Binding a mixed charged and apolar surface on a response regulator domain

An exposed protein surface that mixes charges, apolar patches and an open strand edge poses a threefold problem: a binder must pair the charges, cover the patches and replace the water bound to the backbone, all in one pose. The target here, a response regulatory domain-containing protein from Alphaproteobacteria, presented such a surface to a 92-residue minibinder. All structures and outcomes were computed, and the verdicts on binding express the predicted quality of the interface without experimental support.

Target sequence: MSLPVPACPPDTELPDAIVRKTVLVIDDDITHRAVICRVADRAGFAAIGAETVEDAELLLGSHQFDCVTLDISLGARSGYDVLKALAKLGFDKPVLIVSGLDVAACRDAAEAARRLALDAVDPLQKPIDPAALRVRLDAARRRPGHIAV

Starting binder: QKLLVIEVEVPKGASDDEEDAAFDAAAKAVLEEQGLKPLAKEVEEHGFFAQAYLKRIDGKLVFLRIFRDKGKFYTLVLMISEKNAPPFRFRQ

A model of the two together, with the target as the first chain:
Amino acid sequence: MSLPVPACPPDTELPDAIVRKTVLVIDDDITHRAVICRVADRAGFAAIGAETVEDAELLLGSHQFDCVTLDISLGARSGYDVLKALAKLGFDKPVLIVSGLDVAACRDAAEAARRLALDAVDPLQKPIDPAALRVRLDAARRRPGHIAV
Amino acid sequence: QKLLVIEVEVPKGASDDEEDAAFDAAAKAVLEEQGLKPLAKEVEEHGFFAQAYLKRIDGKLVFLRIFRDKGKFYTLVLMISEKNAPPFRFRQ
Repeated sequence: MSLPVPACPPDTELPDAIVRKTVLVIDDDITHRAVICRVADRAGFAAIGAETVEDAELLLGSHQFDCVTLDISLGARSGYDVLKALAKLGFDKPVLIVSGLDVAACRDAAEAARRLALDAVDPLQKPIDPAALRVRLDAARRRPGHIAV
Repeated sequence: QKLLVIEVEVPKGASDDEEDAAFDAAAKAVLEEQGLKPLAKEVEEHGFFAQAYLKRIDGKLVFLRIFRDKGKFYTLVLMISEKNAPPFRFRQ
């Protein structure tokens, strides 16, 4: 095992392959977070997990993420507070809502995000189908420039 | 504030599970060396991808980030801050 390099080297010293787009994965369930982070890694993202709204807000205030996945489930945490925080920051990258709620509730949460001017993509129900998640993440990573987005 | 860059070697032809296991073992070893045994135990039980990459341990913020580099090499970045703020910024 190589010994550590000096603390906090400049970003320009990192290999180009390490400079990946980033996704913030907000989910307090350790099993679901692991699935999402693993699929995101395979989709070419550097995945960063947050298990609480407070940690998500701290990370959003100090980093520019290229995508967010958000568990909106009522039993897990206040996912709507995260949507409001994203809107307040002017976050303009894709937001993927993932939830154990029924299809109507998932759609309602995505519509609420869109009314906040967030780029909410088609949501996913739990249990997560890794192939469906991969499709969403690939599309988010490839996000093209648009005239009217 | 510490930045650790660890290269993880995996066998040629390794499956995805074998690559993940190699990374989990390296992450566990580094966490133990840094005195972060509760996080090392979480990696042992649930794998590294299950970690919330921002943790509060003994008044420190611990940030873990995984990189892929050119196939089978992984670079583990471990940032340790003694403040209540994230220890670094990502590139803009």

In the starting model, binder Asp16, Glu19 and Asp20 formed salt bridges with target Arg42, and Asp20 also reached target Arg38. Binder Phe49 lay against a target helix, while the binder's second strand ran beside target residues 47 to 49. Each round mutated the current lead, initially this design, and was judged against it.

1. His46Gln with Phe49Gln was predicted to be strongly deleterious. Binder His46, in the second helix, had rested on target Ile30, and the loop residue Phe49 had covered target Ala34, Cys37, Arg38 and Asp41. The variant could not be placed reliably. Two flexible amides probably covered this surface less well than two rings, and both mutations were discarded.

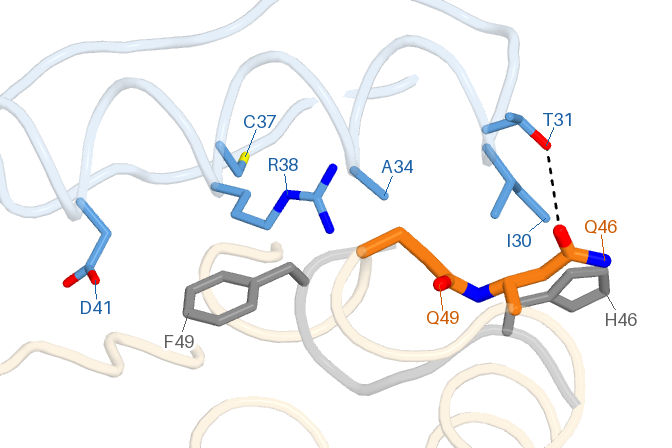
Phe49Gln and His46Gln near target Ile30, Ala34, Cys37, Arg38 and Asp41, with old side chains gray, new ones orange and target residues blue. These views use one predicted model apiece and draw its polar contacts as dashes; some don't hold up in repeat predictions, and the text doesn't count them.

2. Predicted binding was greatly improved by Leu3Ile with Tyr53Arg, which became the current lead. In the first strand, binder residue 3 moved from target Pro9 to Cys8. In the second, Tyr53 had packed on target Ala47 and Ile48, whereas Arg53 formed a salt bridge with target Glu51, despite lying near target Arg33. The pose shifted, and the backbone hydrogen bond to target Gly49 passed from binder residue 53 to Ala52. The new charge pair plausibly helped, although neither mutation was tested alone.

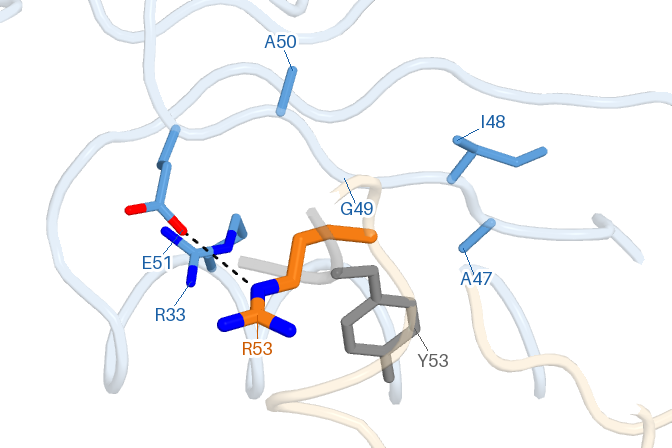
Tyr53Arg beside target Arg33, Ile48, Gly49 and Glu51.

3. Ile66Gln alone was predicted to be highly deleterious. Binder Ile66, in the third strand, had no persistent target contact, yet the variant lacked a dependable pose. The contacts offered no explanation; a polar residue may have disturbed the binder's own core.

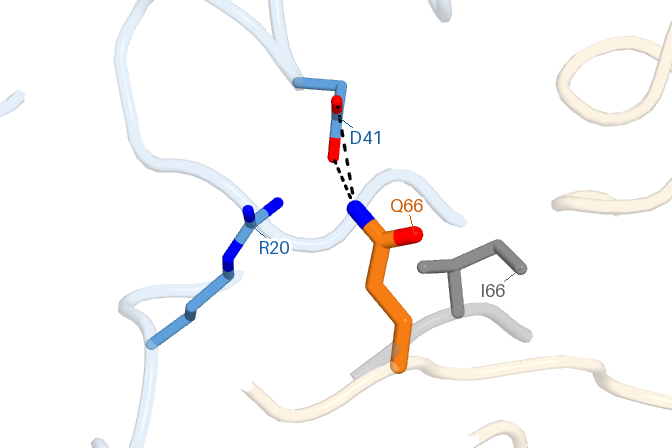
Ile66Gln, shown with target Arg20 and Asp41.

4. Arg65Gln improved predicted binding and was carried forward. Binder Arg65, also in the third strand, had only grazed target Ala46, whereas glutamine hydrogen-bonded to the backbone of target Ala47. Binder Phe67 also regained contact with target Ile18. A slender, neutral amide apparently suited the strand edge better than a long cation.

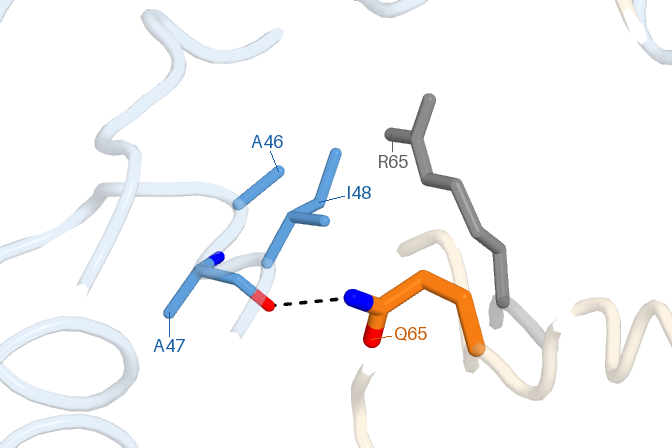
Arg65Gln next to target Ala46, Ala47 and Ile48.

5. With Arg53Tyr and Phe88Ile, predicted binding was sharply reduced, and no credible complex emerged. Restoring tyrosine removed the charge that had paired with target Glu51, while isoleucine replaced a binder loop ring that had packed on target Leu59. Either loss could have been responsible.

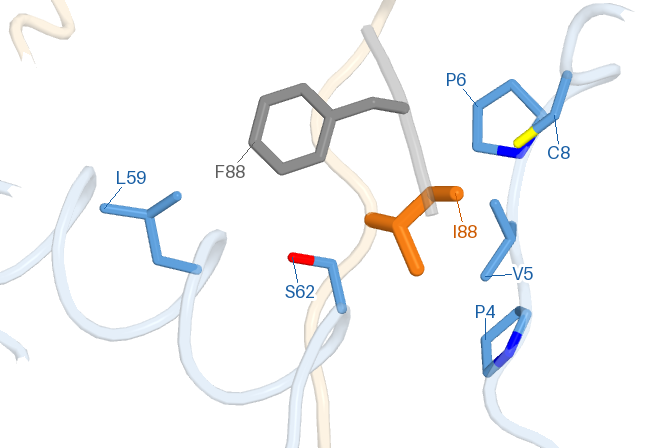
Phe88Ile overlaid on the earlier design's pose, near target Pro6, Cys8, Leu59 and Ser62.

6. The pairing of Ala50Val and Lys70Glu was predicted to be deleterious. Both lay in binder loops. Valine touched target Ile30 as alanine had, and glutamate merely brushed target Val19, where lysine had made no lasting contact. Binder His46 lost its packing on target Ile30, perhaps because the branched valine crowded it.

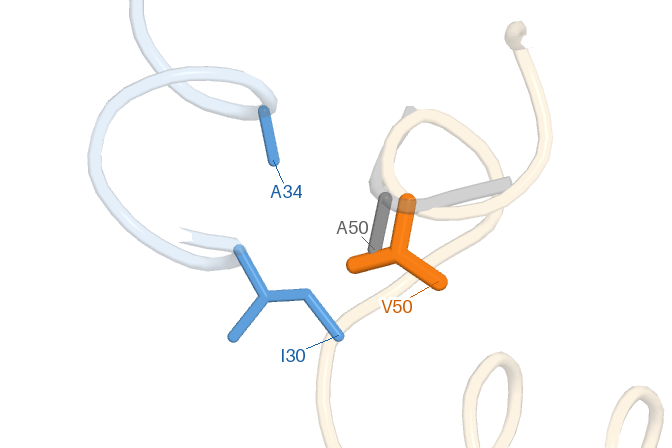
Ala50Val beside target Ile30 and Ala34.

7. Gln65His greatly reduced predicted binding. Histidine kept the hydrogen bond to the backbone of target Ala47 and added packing on Ala46 and Ala47, but the pose shifted and binder Glu42 left target Ile30. The hydrogen bond was evidently insufficient by itself, and the rigid ring may have fitted only by displacing the binder.

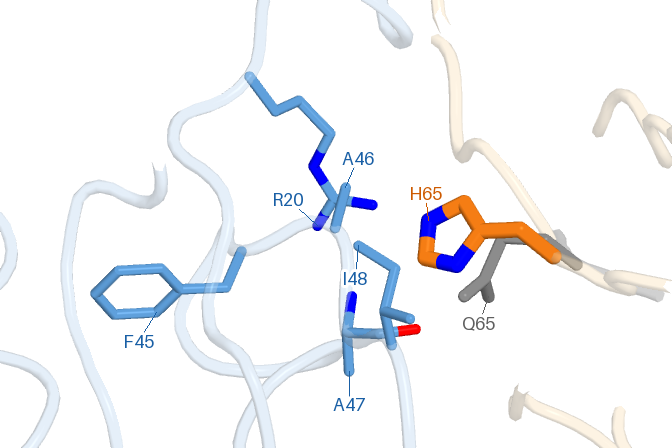
Gln65His near target Arg20, Ala46, Ala47 and Ile48.

8. A strongly deleterious effect was predicted for Glu42Trp with Leu54Arg, which left the binding mode unresolved. Binder Glu42, in the second helix, had packed on target Ile30. Binder Leu54 had lain against target Asp55, Leu58 and Leu59 while its backbone bonded to target Gly49. Burying a charge against two leucines was probably costly, though the bulky tryptophan may also have contributed.

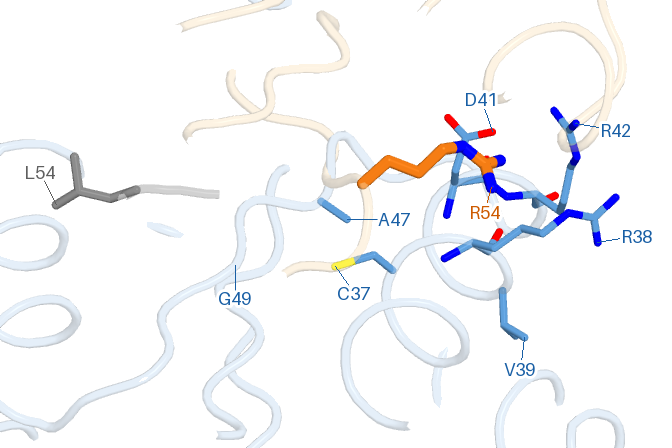
Leu54Arg superimposed on the earlier design's pose, with target Cys37, Asp41, Ala47 and Gly49.

9. Ile3Trp with Asp16Leu reduced predicted binding. Tryptophan kept contact with target Leu14 but lost Pro9. In the binder's first helix, leucine still packed on target Arg42, but the salt bridge and hydrogen bond that Asp16 had made there disappeared, as did the salt bridge from binder Glu19. Apolar contact seemed a poor substitute for charge pairing, although the tryptophan's share remained unknown.

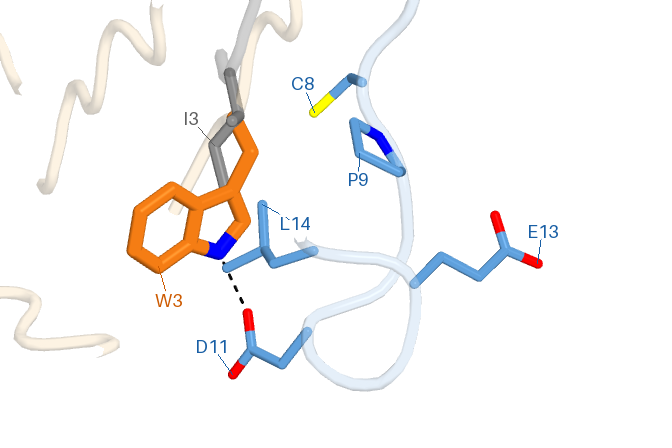
Ile3Trp near target Cys8, Pro9 and Leu14.

10. On its own, Arg53Phe was predicted to be severely deleterious, and it yielded no reliable pose. Phenylalanine could not reproduce the arginine's salt bridge to target Glu51. Together with the tyrosine variant, this suggested that an aromatic ring was ill suited to the polar site between target Arg33 and Glu51.

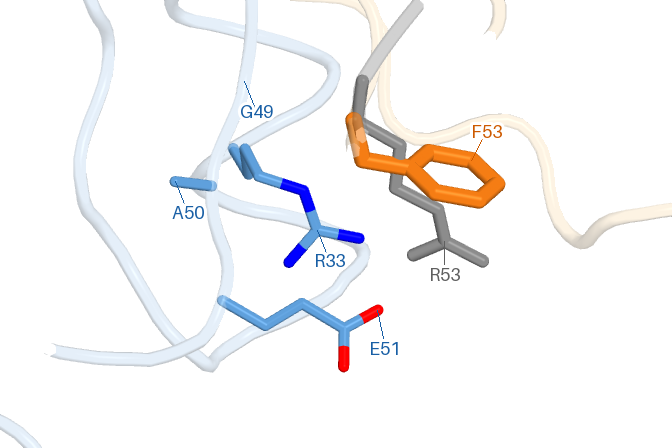
Arg53Phe laid onto the earlier design's pose, beside target Arg33, Gly49 and Glu51.

11. Predicted binding was much reduced by Asp20Ala with Glu42Arg, and the binder's position became uncertain. Alanine removed the first-helix carboxylate that had bridged target Arg38 and Arg42, while arginine reversed a charge beside target Ile30. Both mutations made the binder more positive, which probably disfavored its approach to an arginine-rich helix.

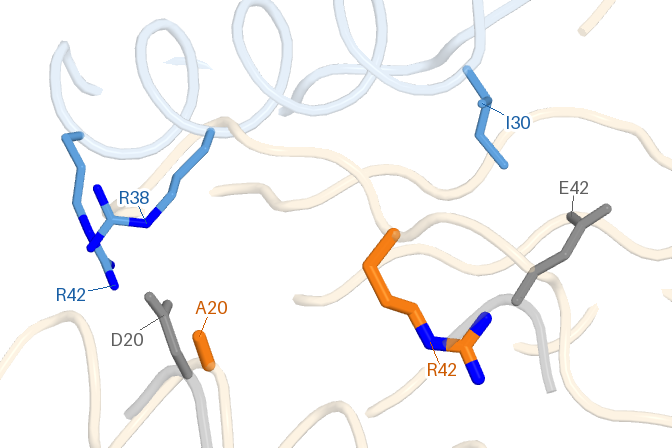
Asp20Ala and Glu42Arg overlaid on the earlier design's pose, with target Ile30, Arg38 and Arg42.

12. Ala50Ser and Lys55Ala were together predicted to be strongly deleterious, with no well-defined complex. Serine put a hydroxyl where a methyl group had met target Ile30, and truncating Lys55 in the second strand removed one of the binder's salt bridges to target Glu51. The two effects could not be separated.

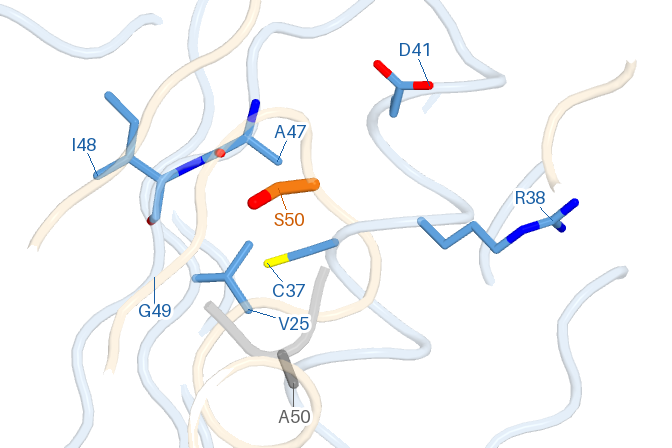
Ala50Ser placed on the earlier design's pose, with target Cys37, Arg38, Asp41 and Gly49.

13. For Ala52Phe with Arg68Thr, the prediction was a large reduction in binding, again without a trustworthy pose. Binder Ala52 had hydrogen-bonded through its backbone to target Gly49, where a large ring may have obstructed close approach. Binder Arg68, in the third strand, had packed on target Arg20 and formed a salt bridge with target Asp41, which threonine could not replace.

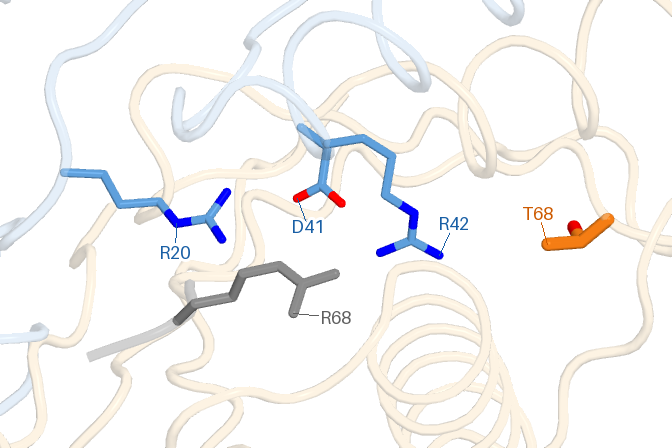
Arg68Thr superimposed on the earlier design's pose, near target Arg20, Asp41 and Arg42.

14. Ile6Ser with Ile57Val was predicted to be beneficial and became the current lead. Neither isoleucine, in the binder's first and second strands respectively, had touched the target consistently. Ser6 now contacted target Leu3, Val57 remained out of contact, and binder Asp17 recovered a salt bridge with target Arg38. The smaller side chains may have let the binder settle differently, but the contacts explained the gain only in part.

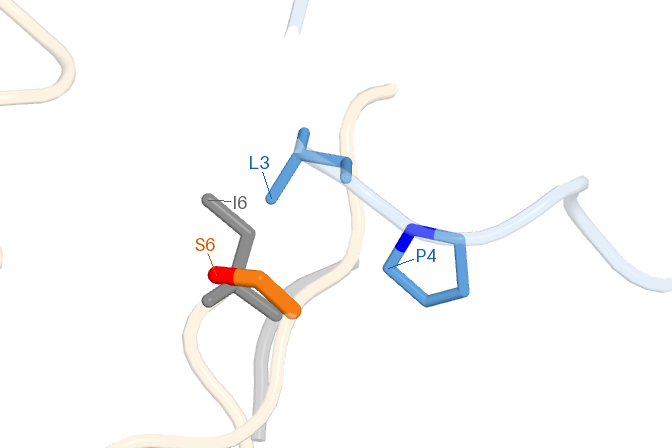
Ile6Ser beside target Leu3 and Pro4.

15. Leu54Ala with Phe88Leu markedly reduced predicted binding. Alanine preserved the backbone bond to target Gly49 and contact with Leu59, but no longer reached Leu58. Binder residue 88 touched the target only lightly before and after. The pose shifted, and binder Asp17 lost target Arg38. As in round 8, the result was consistent with a need for apolar bulk at binder position 54.

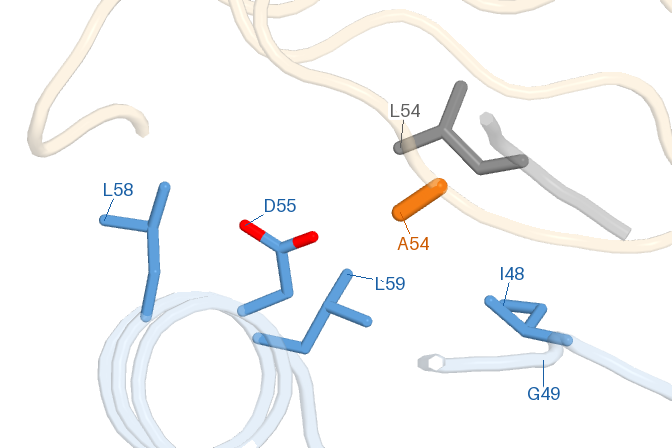
Leu54Ala near target Gly49, Asp55, Leu58 and Leu59.

16. Val5Leu combined with Arg53Thr was predicted to be deleterious. In the first strand, leucine lost the valine's faint contacts with target Leu3 and Pro4. Threonine hydrogen-bonded to target Arg33 and packed on Glu51, but gave up the salt bridge, and the backbone bond from binder Ala50 to target Arg33 was lost. A small polar residue seemed better tolerated here than a ring, while arginine remained preferable.

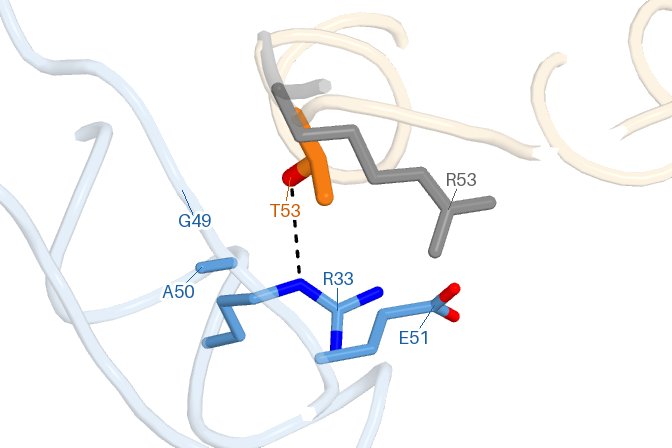
Arg53Thr beside target Arg33, Gly49, Ala50 and Glu51.

17. Predicted binding was essentially unchanged by Asp17Glu with Arg91Lys, and the current lead was retained. Both mutations conserved charge. Glutamate lost the aspartate's salt bridge to target Arg38, while lysine, in the terminal loop, skimmed target Glu13 where arginine had held no contact. That bridge therefore appeared dispensable, perhaps because binder Asp20 engaged the same arginine.

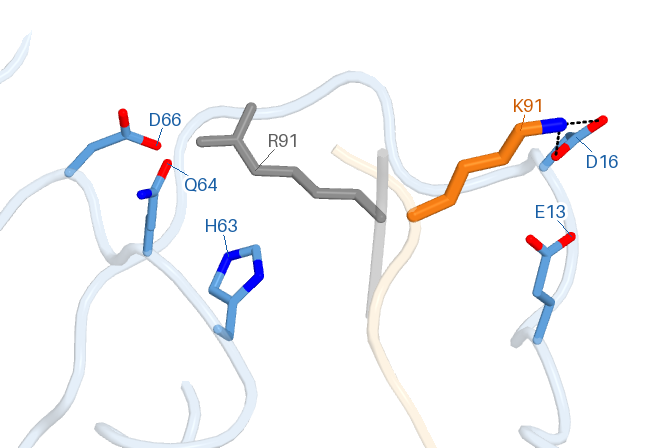
Arg91Lys near target Glu13, Asp16 and Asp66.

18. Phe49Leu with Asn84His was predicted to be highly deleterious. Leucine retained only target Arg38 from the helical patch that phenylalanine had covered, and histidine lost the slight contact between binder loop residue 84 and target Leu58. The pose shifted, breaking the salt bridge from binder Lys55 to target Glu51. Read alongside round 1, this suggested that the patch needed a broad ring as well as hydrophobicity.

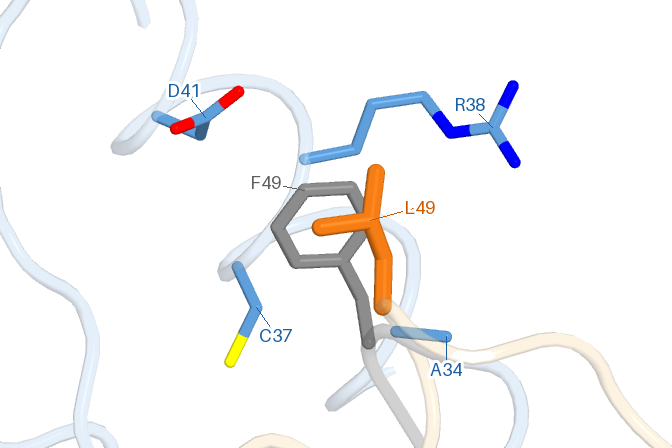
Phe49Leu against target Ala34, Cys37, Arg38 and Asp41.

The best design overall came from round 14 and carried Leu3Ile, Ile6Ser, Tyr53Arg, Ile57Val and Arg65Gln. Its interface was modelled with confidence, and its predicted binding was greatly improved over the start.

Final binder: QKILVSEVEVPKGASDDEEDAAFDAAAKAVLEEQGLKPLAKEVEEHGFFAQARLKRVDGKLVFLQIFRDKGKFYTLVLMISEKNAPPFRFRQ

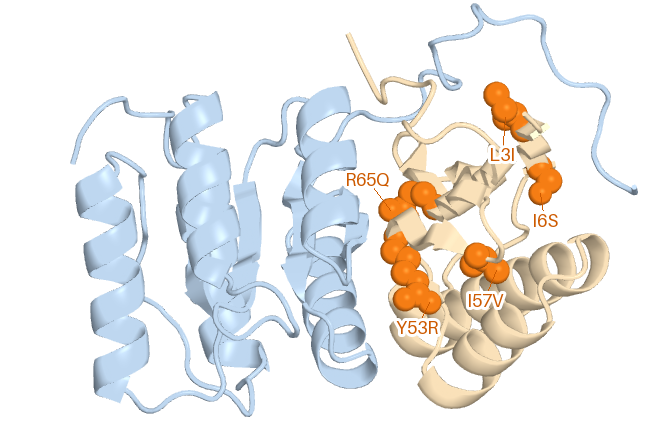
The whole final complex, with the target pale blue, the binder pale orange and side chains that differ from the start as orange spheres.

The predictions favored a binder that paired with the target's strand edge, through the backbones of binder residues 52 and 54 at target Gly49 and a slender amide at binder position 65 for target Ala47. Single mutations supported Gln65, Arg53 opposite target Glu51, and retention of Ile66. Paired mutations pointed, less certainly, to carboxylates at binder positions 16 and 20 for target Arg38 and Arg42, Lys55 for target Glu51, and Arg68 for target Asp41. They likewise favored an aromatic ring at binder position 49 over the target helix, leucine at 54 against target Leu58 and Leu59, and alanines at 50 and 52. The predictions argued against rings at binder positions 53 and 65, charge or truncation at 54, and any weakening of the acidic pair facing the target's arginines.